This is a design run against a winged helix-turn-helix domain-containing protein from Bacteroidota, possibly just one domain of it.

The target, numbered along the chain shown: MREFIARVRVIFRRNEEKARYSSPQSAQIIIAGLEIDVDKRKVMLRGERIELSPREFELIVLLASNPCRSYSRKQLLSLVWGYDFEGYEHTVNTRINRLRGKIETDVSSPTFILTTWGIGYRFNEEL

The starting binder, a nanobody, also numbered straight along its chain: QVQLQESGGGLVQPGGSLRLSCAASGTLANLGLLGWYRQAPGKERELVASINRDSNTRYAESVEGRFTISRDNVKNTLYLQMNSLKPEDTAMYYCRDLITNSWGQGTQVTVSS

A model of the two together, with the target as the first chain:
């Protein structure tokens, strides 16, 4: 009776791996060398502290805690800035570019924060 | 700025159940990652459960199987269903918006025979 157990666990483990925004006793997200301490509002990348502005921190937490979701610029304005006005979408692009500059090894080939063409931005769910 | 208000706490016997609610007022834009925390007397505040916008949940080991976190996206209300309560669950319970770091004022849960 070999391992019927192993074959069943694959699907469940895949979902568990992608939902890495918390741990027992503390709120942390740890993915591919990026460590987000939500409780202390601190970010480490490969062992080095990364200084983020408040908006950059809120963006990375929102995206990394919802990796299966693409966010339009309008959605990000509303969720992070509280803006519902037209014409401020450039603010999102600017902040995403700054965030990528701080966490991506190559900003022209991002691996953490991806563009979903025609929609907006998402966190890479395949890390 | 989002304001959070917990309700549903109270005194309950061991083995009993309670349902906590957390209502947001003001701007609801930042309900992307929500959590319940608790603080027992003399202890640090600890994460009990969290839920993201897609309803993916995480639980502290001490409550898994007994507590269920959920959210109502229409009402932007966070819930904590607490079953099989134990004296160790006695604490002040807080809801938190983990994106903006906003906290509620707390609701007391007391489990006593």
């Amino acid at each position: 009776m070999r391992e019927f157990i192993a074959r069943v666990r694959v699907i469940f483990r895949r979902n568990e791996e992608k939902a890495r925004y918390s741990s027992p006793q503390s709120a942390q997200i740890i993915i591919a060398g990026l460590e987000i301490d939500v409780d202390k509002r601190k970010v480490m990348l490969r062992g080095e502290r990364i200084e983020l502005s408040p908006r950059e921190f809120e963006l990375i937490v929102l995206l990394a805690s919802n990796p299966c979701r693409s966010y339009s610029r309008k959605q990000l304005l509303s969720l992070v800035w509280g803006y519902d006005f037209e014409g401020y979408e450039h603010t999102v692009n600017t902040r995403i570019n700054r965030l990528r500059g701080k966490i991506e090894t190559d900003v022209s080939s991002p691996t953490f924060i991806l563009t979903t063409w025609g929609i907006g931005y998402r966190f890479n769910e395949e890390l | 700025q989002v304001q959070l208000q917990e309700s549903g706490g109270g005194l309950v016997q061991p083995g009993g159940s309670l349902r906590l609610s957390c209502a947001a007022s003001g701007t609801l834009a930042n309900l992307g990652l929500l959590g319940w925390y608790r603080q027992a007397p003399g202890k640090e505040r600890e994460l009990v459960a969290s839920i993201n916008r897609d309803s993916n949940t995480r639980y502290a080991e001490s409550v898994e199987g007994r507590f269920t976190i959920s959210r109502d996206n229409v009402k932007n209300t966070l819930y904590l269903q607490m079953n099989s309560l134990k004296p160790e669950d006695t604490a002040m319970y807080y809801c938190r918006d983990l994106i903006t770091n906003s906290w509620g004022q707390g609701t007391q849960v007391t489990v006593s025979s």

Everything here, poses and outcomes alike, is computed rather than measured, so any effect on binding is a prediction and could be wrong.

## Trial 1

With asparagine in place of Leu28, tyrosine in place of Leu33, methionine in place of Leu34 and methionine in place of Arg53, predicted binding improves. This variant becomes the parent sequence. The first three edits sit in CDR1, the fourth in CDR2. Leu33 rests on the target's Ser65; Tyr33 covers Val61 as well. Arg53 lies against the target's Arg69, like charge beside like charge, while its backbone hydrogen-bonds with Asn66. Met53 gives up that hydrogen bond but touches both Arg69 and Leu79. Asn28 gains contact with Gly82, and residue 34 touches nothing steadily before or after. Removing a positive charge from beside Arg69 may help, but the pose shifts and four edits arrive together, so none can claim the gain.

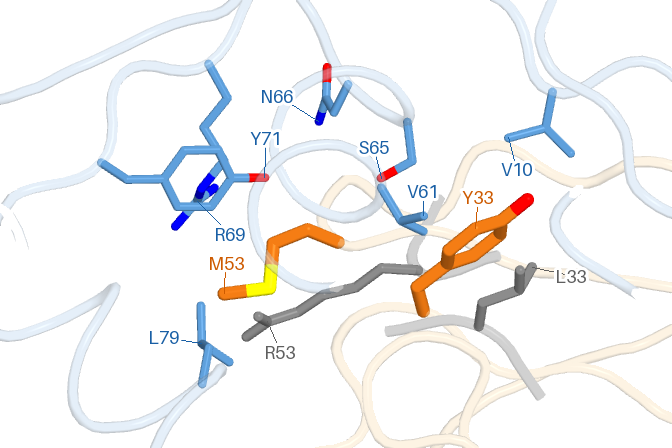
Methionine in place of Arg53 and tyrosine in place of Leu33, near the target's Val61, Ser65, Arg69 and Leu79, with old side chains gray, new ones orange and target residues blue. In every panel, a dashed line is a polar contact in that particular model; a bond that most other predictions lack is treated as absent in the text.

## Trial 2

Affinity after serine in place of Asp54 stands, by prediction, below that of the parent sequence, which stays as it was. In CDR2, Asp54 forms a salt bridge with the target's Arg69 and both hydrogen-bonds with and packs against Asn66. Ser54 only grazes Ser65. The pose shifts too: Asn52 loses its hydrogen bond to the backbone of Ser65, Met53 leaves Arg69, and Ile99 leaves Val61. The likely reason is charge, since serine has none to offer Arg69.

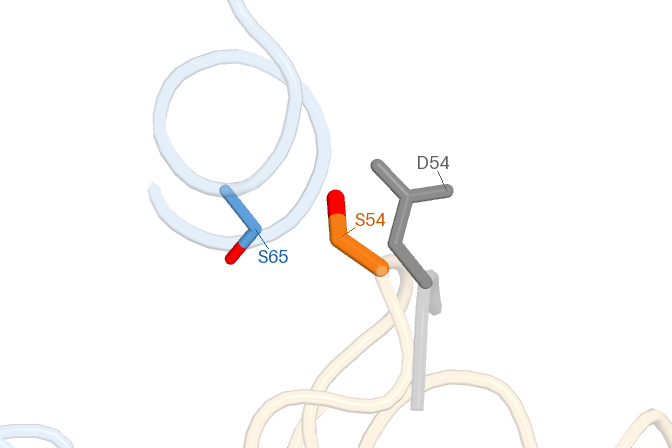
Serine in place of Asp54, near the target's Ser65, with the old binder laid onto the new pose.

## Trial 3

For isoleucine in place of Arg58, the model expects binding to fall a long way, and the parent sequence is kept. Arg58, late in CDR2, lies against the target's Val10 and Phe12. With Ile58 the model can't settle on a placement it trusts, so there are no new contacts to compare. Isoleucine is shorter and uncharged, which may matter, but a greasy residue facing Val10 and Phe12 doesn't look wrong on paper. The old contacts alone don't explain so large a drop.

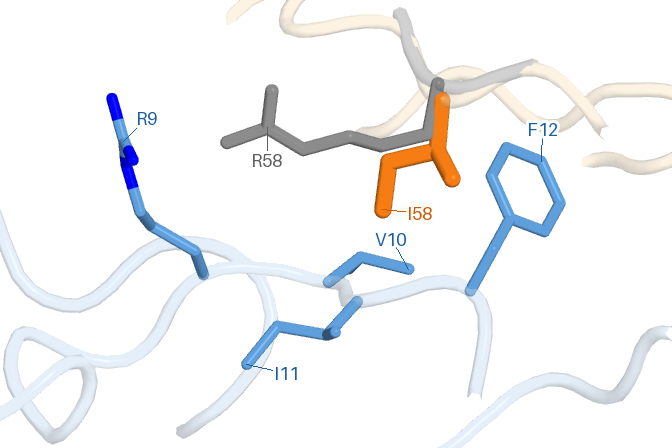
Isoleucine in place of Arg58, near the target's Val10 and Phe12, with the variant laid onto the earlier design's pose.

## Trial 4

Note on serine in place of Tyr33, serine in place of Asn52, leucine in place of Arg58 and glutamate in place of Tyr59: predicted binding goes down, and by a large margin. The parent sequence stands. Tyr33 packs against the target's Val61 and Ser65. Asn52 hydrogen-bonds to the backbone of Ser65 and touches Asn66. Arg58 covers Val10 and Phe12, and Tyr59 makes only slight contact with Phe12. Again the model finds no placement it trusts. Serine is much smaller than tyrosine and would probably leave Val61 less covered, but with four edits at once the blame can't be divided.

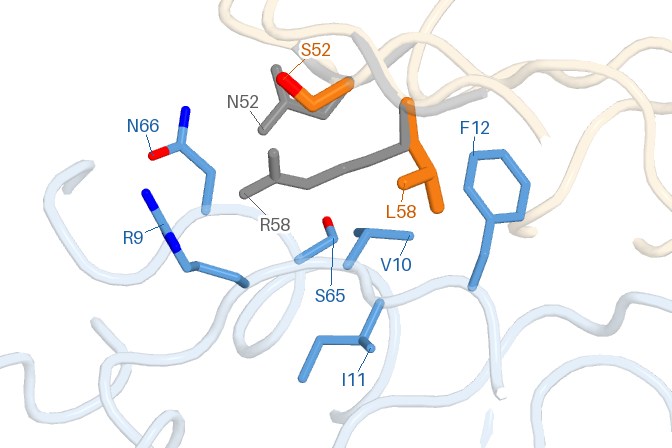
Leucine in place of Arg58 and serine in place of Asn52, near the target's Val10, Phe12, Ser65 and Asn66, with the variant laid onto the earlier design's pose.

## Trial 5

The binder bearing proline in place of Gly32 is predicted to stick to the target far better than the parent sequence, and it takes over as the parent. Gly32, in CDR1, has no steady contact. Pro32 packs against the target's Leu62 and Leu79, and in the framework Leu47 picks up a contact with Gln25. This is a single edit, so the predicted gain belongs to it. The probable reason is that proline offers nonpolar surface to two leucines where glycine has no side chain at all.

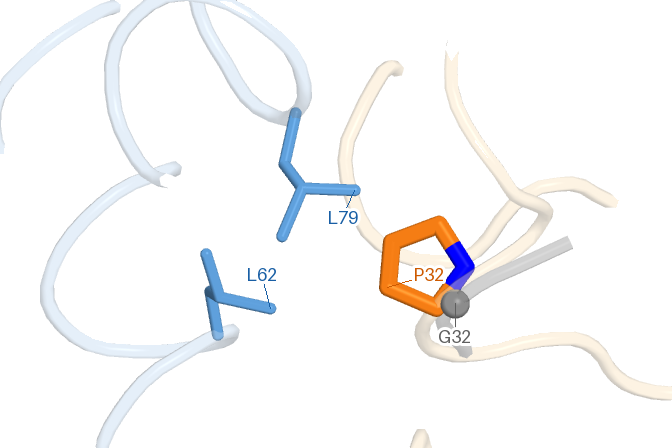
Proline in place of Gly32, near the target's Leu62 and Leu79.

## Trial 6

With lysine in place of Arg58, predicted binding holds about steady. The edit is not carried forward. In the current pose Arg58 has no steady contact with the target, and neither does Lys58. Lysine also keeps the positive charge, so it is perhaps no surprise that little changes. Set this beside isoleucine at the same position, tried on an earlier parent: the conservative swap is tolerated there and the greasy one isn't.

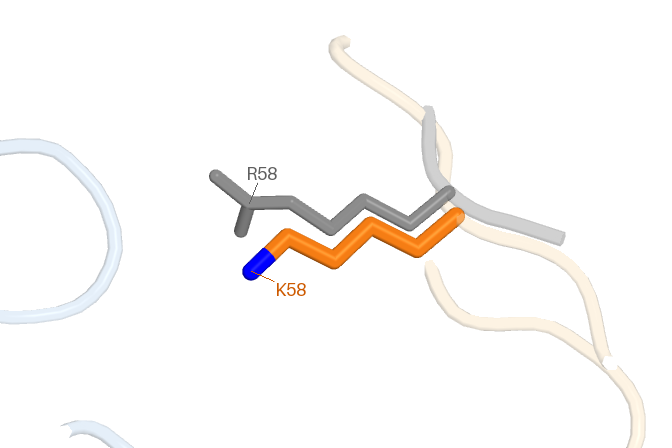
Lysine in place of Arg58, with no target residue close enough to be drawn.

## Trial 7

Affinity after glutamate in place of Asp54 stands, in the model's estimate, below that of the parent sequence, which remains. Here the charge is the same and only the length differs. Glu54 keeps the hydrogen bond and the packing with the target's Asn66, but the salt bridge with Arg69 is gone, and nearby Asn52 loses its own packing on Asn66. My inference is that the longer side chain doesn't fit this spot as well, so a negative charge alone isn't enough.

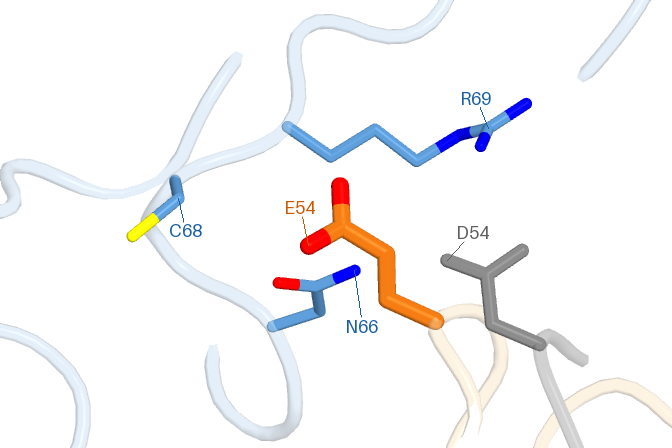
Glutamate in place of Asp54, near the target's Asn66, Cys68 and Arg69.

## Trial 8

For tyrosine in place of Asn30, aspartate in place of Met53, arginine in place of Asp54 and glutamine in place of Asn56, the model expects binding to fall sharply. The parent sequence is unchanged. The contacts look busy. Asp53 forms a salt bridge with the target's Arg69, hydrogen-bonds with Asn66 and Tyr71, and packs on Asn66. Arg54 lies against Asn66 and Cys68, and Tyr30 rests on Leu79 just as Asn30 does. Residue 56 loses a slight touch on Asn66, Asn52 loses its packing there, and the pose shifts. So the salt bridge has moved rather than vanished. Placing a positive charge at 54, close to Arg69, may be part of the cost, but the edits aren't separated.

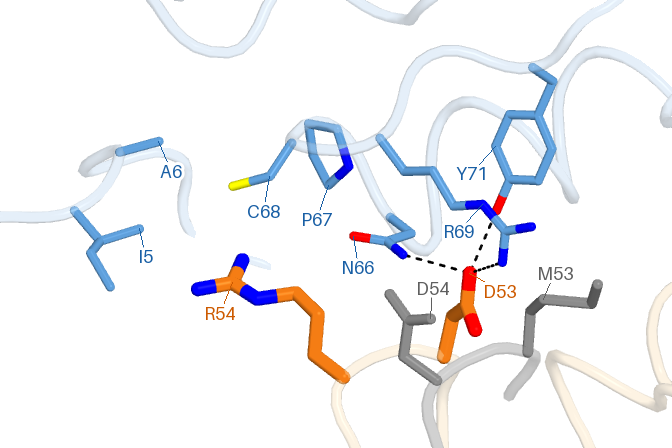
Aspartate in place of Met53 and arginine in place of Asp54, near the target's Asn66, Cys68, Arg69 and Tyr71.

## Trial 9

Note on threonine in place of Leu98: predicted binding goes down, by a wide margin, and the parent sequence stays. Leu98, in CDR3, packs on the target's Val38, and its backbone hydrogen-bonds with Arg41. With Thr98 the model offers no placement it trusts. Threonine is smaller and more polar, so it probably gives Val38 a poorer nonpolar partner.

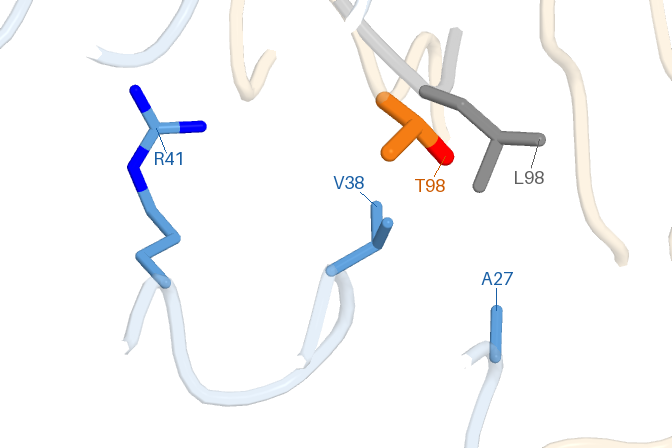
Threonine in place of Leu98, near the target's Ala27, Val38 and Arg41.

## Trial 10

The binder bearing glutamate in place of Tyr33, glutamate in place of Asp54, threonine in place of Leu98 and threonine in place of Ile99 is predicted to stick to the target far worse than the parent sequence, which is kept. In the parent, Ile99 packs into a patch formed by the target's Glu58, Val61 and Leu62, and its backbone hydrogen-bonds with Arg41. In the variant the binder sits somewhere else: Glu33 and Glu54 both form salt bridges with Arg73, Thr99 touches Asn93, and Thr98 has no steady contact. The new salt bridges seem not to repay the lost nonpolar packing, though the edits can't be weighed one by one.

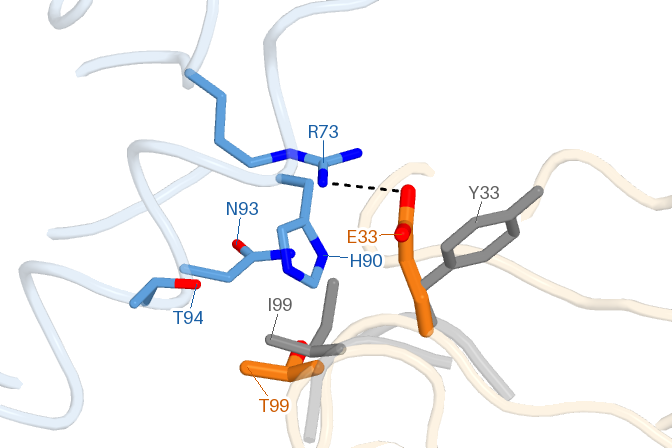
Threonine in place of Ile99 and glutamate in place of Tyr33, near the target's Arg73 and Asn93, with the old binder laid onto the new pose.

## Trial 11

With leucine in place of Asn28, leucine in place of Tyr33, arginine in place of Met53 and threonine in place of Asn101, predicted binding weakens greatly. The parent sequence stands. The first three edits restore residues of the starting design; the fourth is new. Tyr33 covers the target's Val61 and Ser65, Met53 touches Arg69 and Leu79, and Asn101 packs on Arg41, while Asn28 has no steady contact. The model finds no placement it trusts for the variant. Arg53 could bring back the like charge beside Arg69, but which edit does the damage stays open.

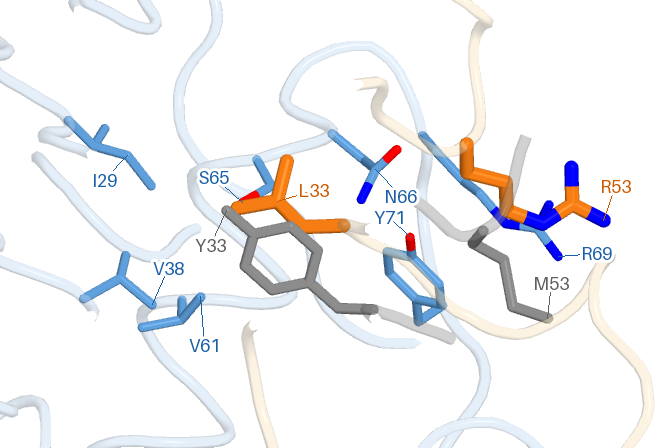
Arginine in place of Met53 and leucine in place of Tyr33, near the target's Val61, Ser65, Arg69 and Tyr71.

## Trial 12

Affinity after serine in place of Asn52 stands, as predicted, below that of the parent sequence, so the edit is dropped. The side chain of Asn52 hydrogen-bonds to the backbone of the target's Ser65 and packs on Asn66. Ser52 barely reaches either residue. Asn28 gains a hydrogen bond to Ser78, which apparently doesn't make up for it. Size is the simplest explanation: serine is shorter than asparagine.

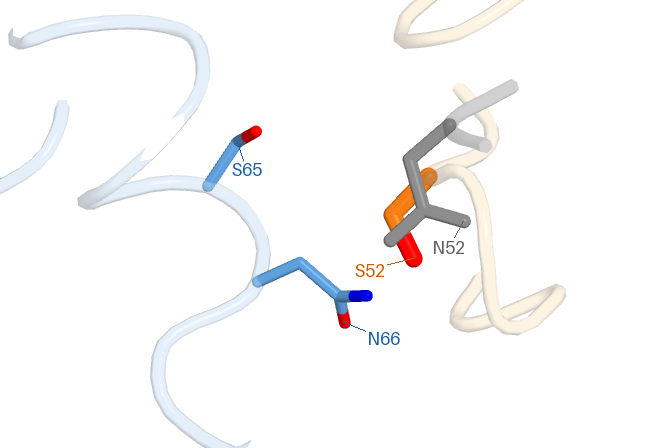
Serine in place of Asn52, near the target's Ser65 and Asn66.

## Trial 13

For phenylalanine in place of Leu98, the model expects binding to fall, and the parent sequence remains. Phe98 keeps the packing on the target's Val38 and the backbone hydrogen bond with Arg41, and even adds Ala27. Away from the edit, Asp54 loses its packing on Asn66. Extra contact doesn't bring a better prediction here. The larger ring may crowd its surroundings, but the contacts don't settle it.

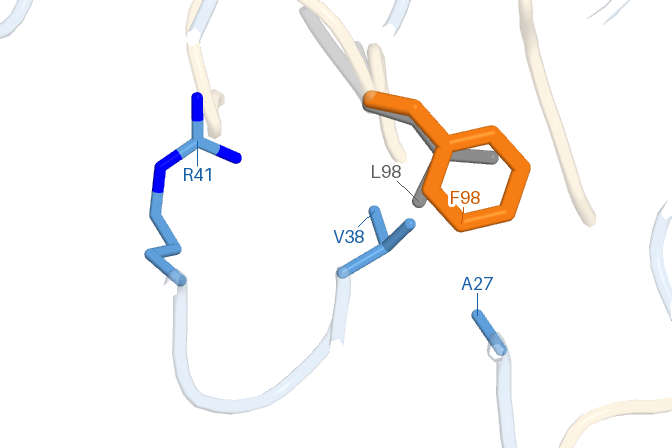
Phenylalanine in place of Leu98, near the target's Ala27, Val38 and Arg41.

## Trial 14

Note on isoleucine in place of Asn28, glutamine in place of Arg58, phenylalanine in place of Leu98 and leucine in place of Ile99: predicted binding goes down, and nothing is carried forward. Residues 28 and 58 have no steady contact before or after. Phe98 again touches the target's Ala27 and Val38. Leu99 keeps its packing on Glu58, Val61 and Leu62 but loses the backbone hydrogen bond with Arg41, and Asp54 again leaves Asn66. Phenylalanine at 98 is already predicted to be unfavorable alone, so it may contribute; the other shares are unknown.

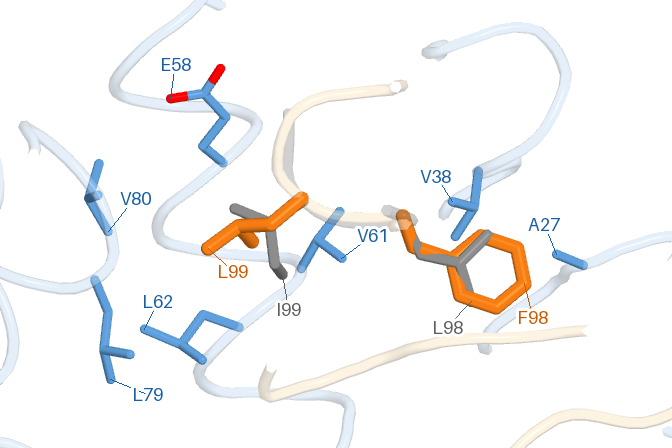
Leucine in place of Ile99 and phenylalanine in place of Leu98, near the target's Ala27, Val38, Val61 and Leu62.

## Trial 15

The binder bearing leucine in place of Ile99 is predicted to stick to the target worse than the parent sequence, which is retained. Yet every listed contact survives: the packing on the target's Glu58, Val61 and Leu62, and the backbone hydrogen bond with Arg41. The two side chains are equally large and equally greasy, differing only in where they branch. Shape may therefore be what counts, but the contacts don't show it.

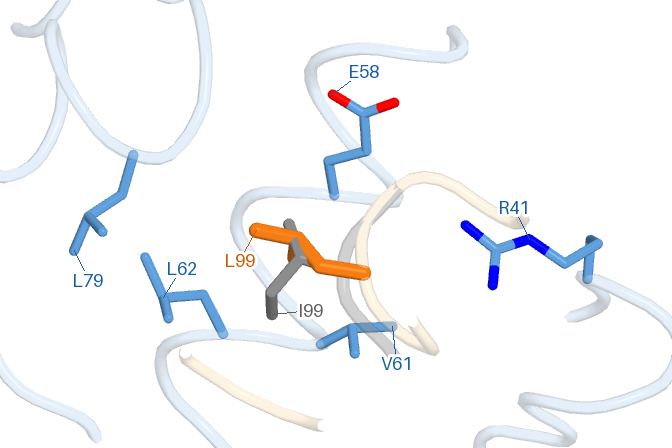
Leucine in place of Ile99, near the target's Arg41, Glu58, Val61 and Leu62.

## Trial 16

With threonine in place of Pro32, predicted binding weakens by a large margin, and proline stays. Pro32 packs on both the target's Leu62 and Leu79; Thr32 keeps only Leu79. Asn28 gains a hydrogen bond to the backbone of Val80, while Asn52 loses its packing on Asn66. Threonine is more polar than proline, which probably suits a leucine-lined spot less well.

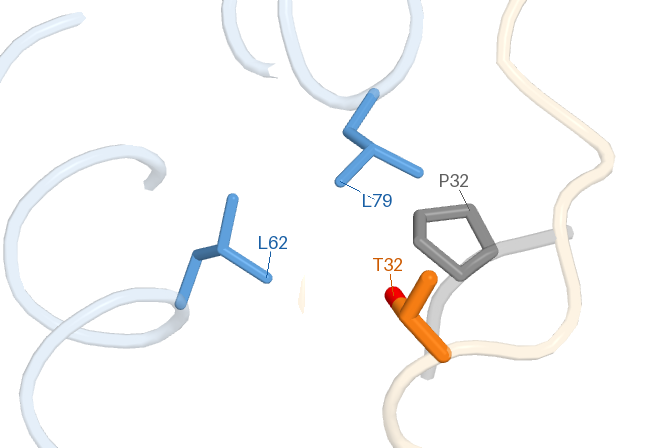
Threonine in place of Pro32, near the target's Leu62 and Leu79.

## Trial 17

Affinity after aspartate in place of Ala29 stands, by prediction, above that of the parent sequence, and the variant becomes the new parent. Ala29, in CDR1, has no steady contact. Asp29 hydrogen-bonds with the target's Ser78 and packs on Leu79. The surroundings rearrange: the backbones of Pro32 and Met53 now hydrogen-bond with Asn66, and Tyr33 reaches Ile29. In exchange, Met53 leaves Leu79 and Asp54 gives up its contacts with Asn66. The natural inference is that a polar side chain can pair with Ser78 where alanine's can't.

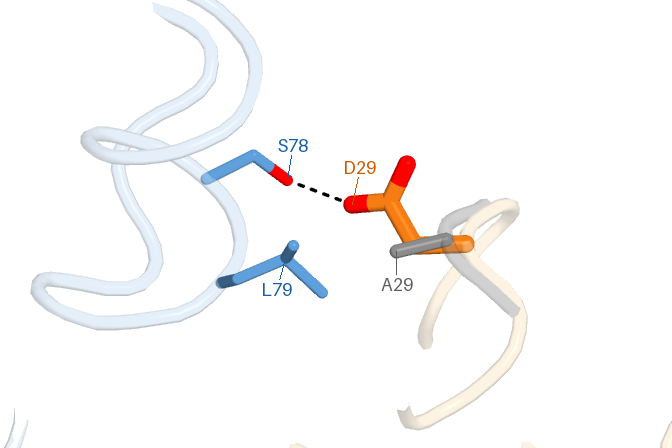
Aspartate in place of Ala29, near the target's Ser78 and Leu79, with the old binder laid onto the new pose.

## Trial 18

For glycine in place of Asn30, the model expects binding to fall steeply, and the parent sequence is kept. Asn30 merely brushes the target's Leu79, and so does Gly30. The changes are next door: the backbones of Pro32 and Met53 lose their hydrogen bonds with Asn66, while that of Leu98 gains one with Arg41. Removing the whole side chain may unsettle the loop, but residue 30's own contacts don't explain the size of the drop.

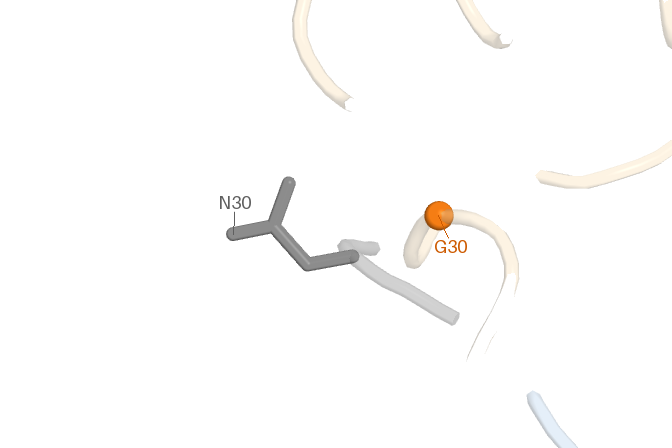
Glycine in place of Asn30, with no target residue close enough to be drawn.

## Trial 19

Note on serine in place of Asp54, now on the newer parent: predicted binding goes down, this time by a large margin. The parent sequence stands. Asp54 packs on the target's Met1 and holds the salt bridge with Arg69. Ser54 has neither, only a hydrogen bond with Asn66. As before, the missing negative charge is the likeliest reason.

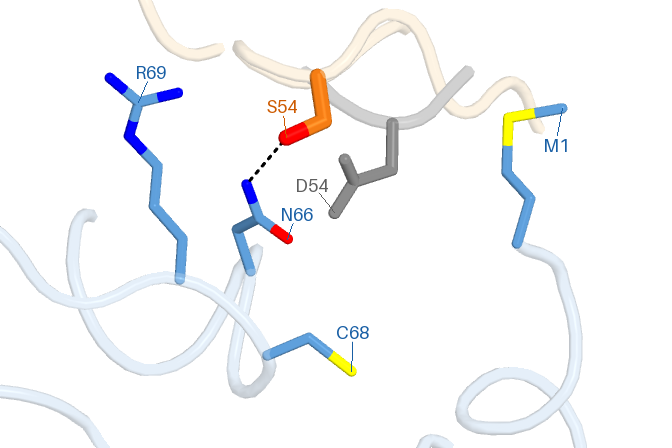
Serine in place of Asp54, near the target's Met1, Asn66 and Arg69.

## Where the run ends

The overall best is the variant with aspartate at 29, predicted to bind far better than the starting design. It carries Asn28, Asp29, Pro32, Tyr33, Met34 and Met53.

The final design: QVQLQESGGGLVQPGGSLRLSCAASGTNDNLPYMGWYRQAPGKERELVASINMDSNTRYAESVEGRFTISRDNVKNTLYLQMNSLKPEDTAMYYCRDLITNSWGQGTQVTVSS

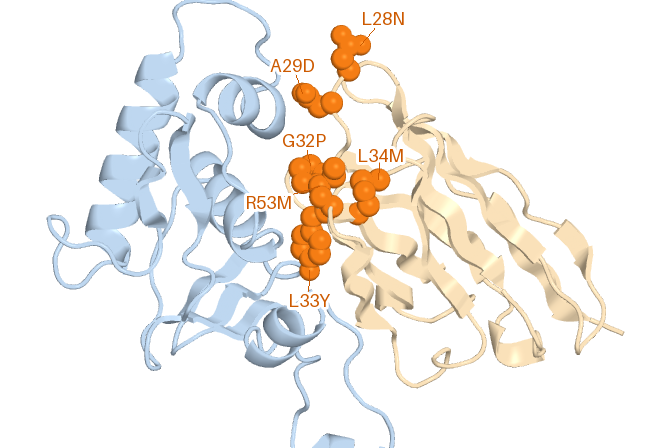
The whole final complex, with the target pale blue, the binder pale orange and the side chains that differ from the start shown as orange spheres.

## What this target wants

The predictions favor a binder that pairs a nonpolar core with a few well-placed polar contacts. In CDR3, position 99 wants isoleucine against the target's Val61 and Leu62, and position 98 wants leucine against Val38. Even close nonpolar relatives are predicted to be worse at both, and threonine at 98 much worse.

In CDR1, proline at 32 is the clearest single gain, with glycine and threonine both predicted far behind it. Aspartate at 29 suits Ser78. Asparagine at 30 is best left alone: glycine is predicted to cost a lot, and tyrosine was tried only in a losing group. Tyrosine at 33 and methionine at 53 came in together with other edits, so their separate worth is unproven, though no group that replaced either one did well.

In CDR2, aspartate at 54 should stay, facing Arg69. Serine loses the charge, glutamate keeps it but loses the salt bridge, and both are predicted to be worse. Asparagine at 52 is favored for its reach to the backbone of Ser65. At 58, lysine serves about as well as arginine, while isoleucine is predicted to be far worse.

Arg96 and Tyr37 both engage the target's Asp39, by salt bridge and hydrogen bond respectively. Neither was varied, so keeping them is a sensible default rather than a tested lesson.

What to avoid, on these predictions, is small or polar residues where the target is greasy, the loss of the negative charge opposite Arg69, and the assumption that more contacts mean tighter binding.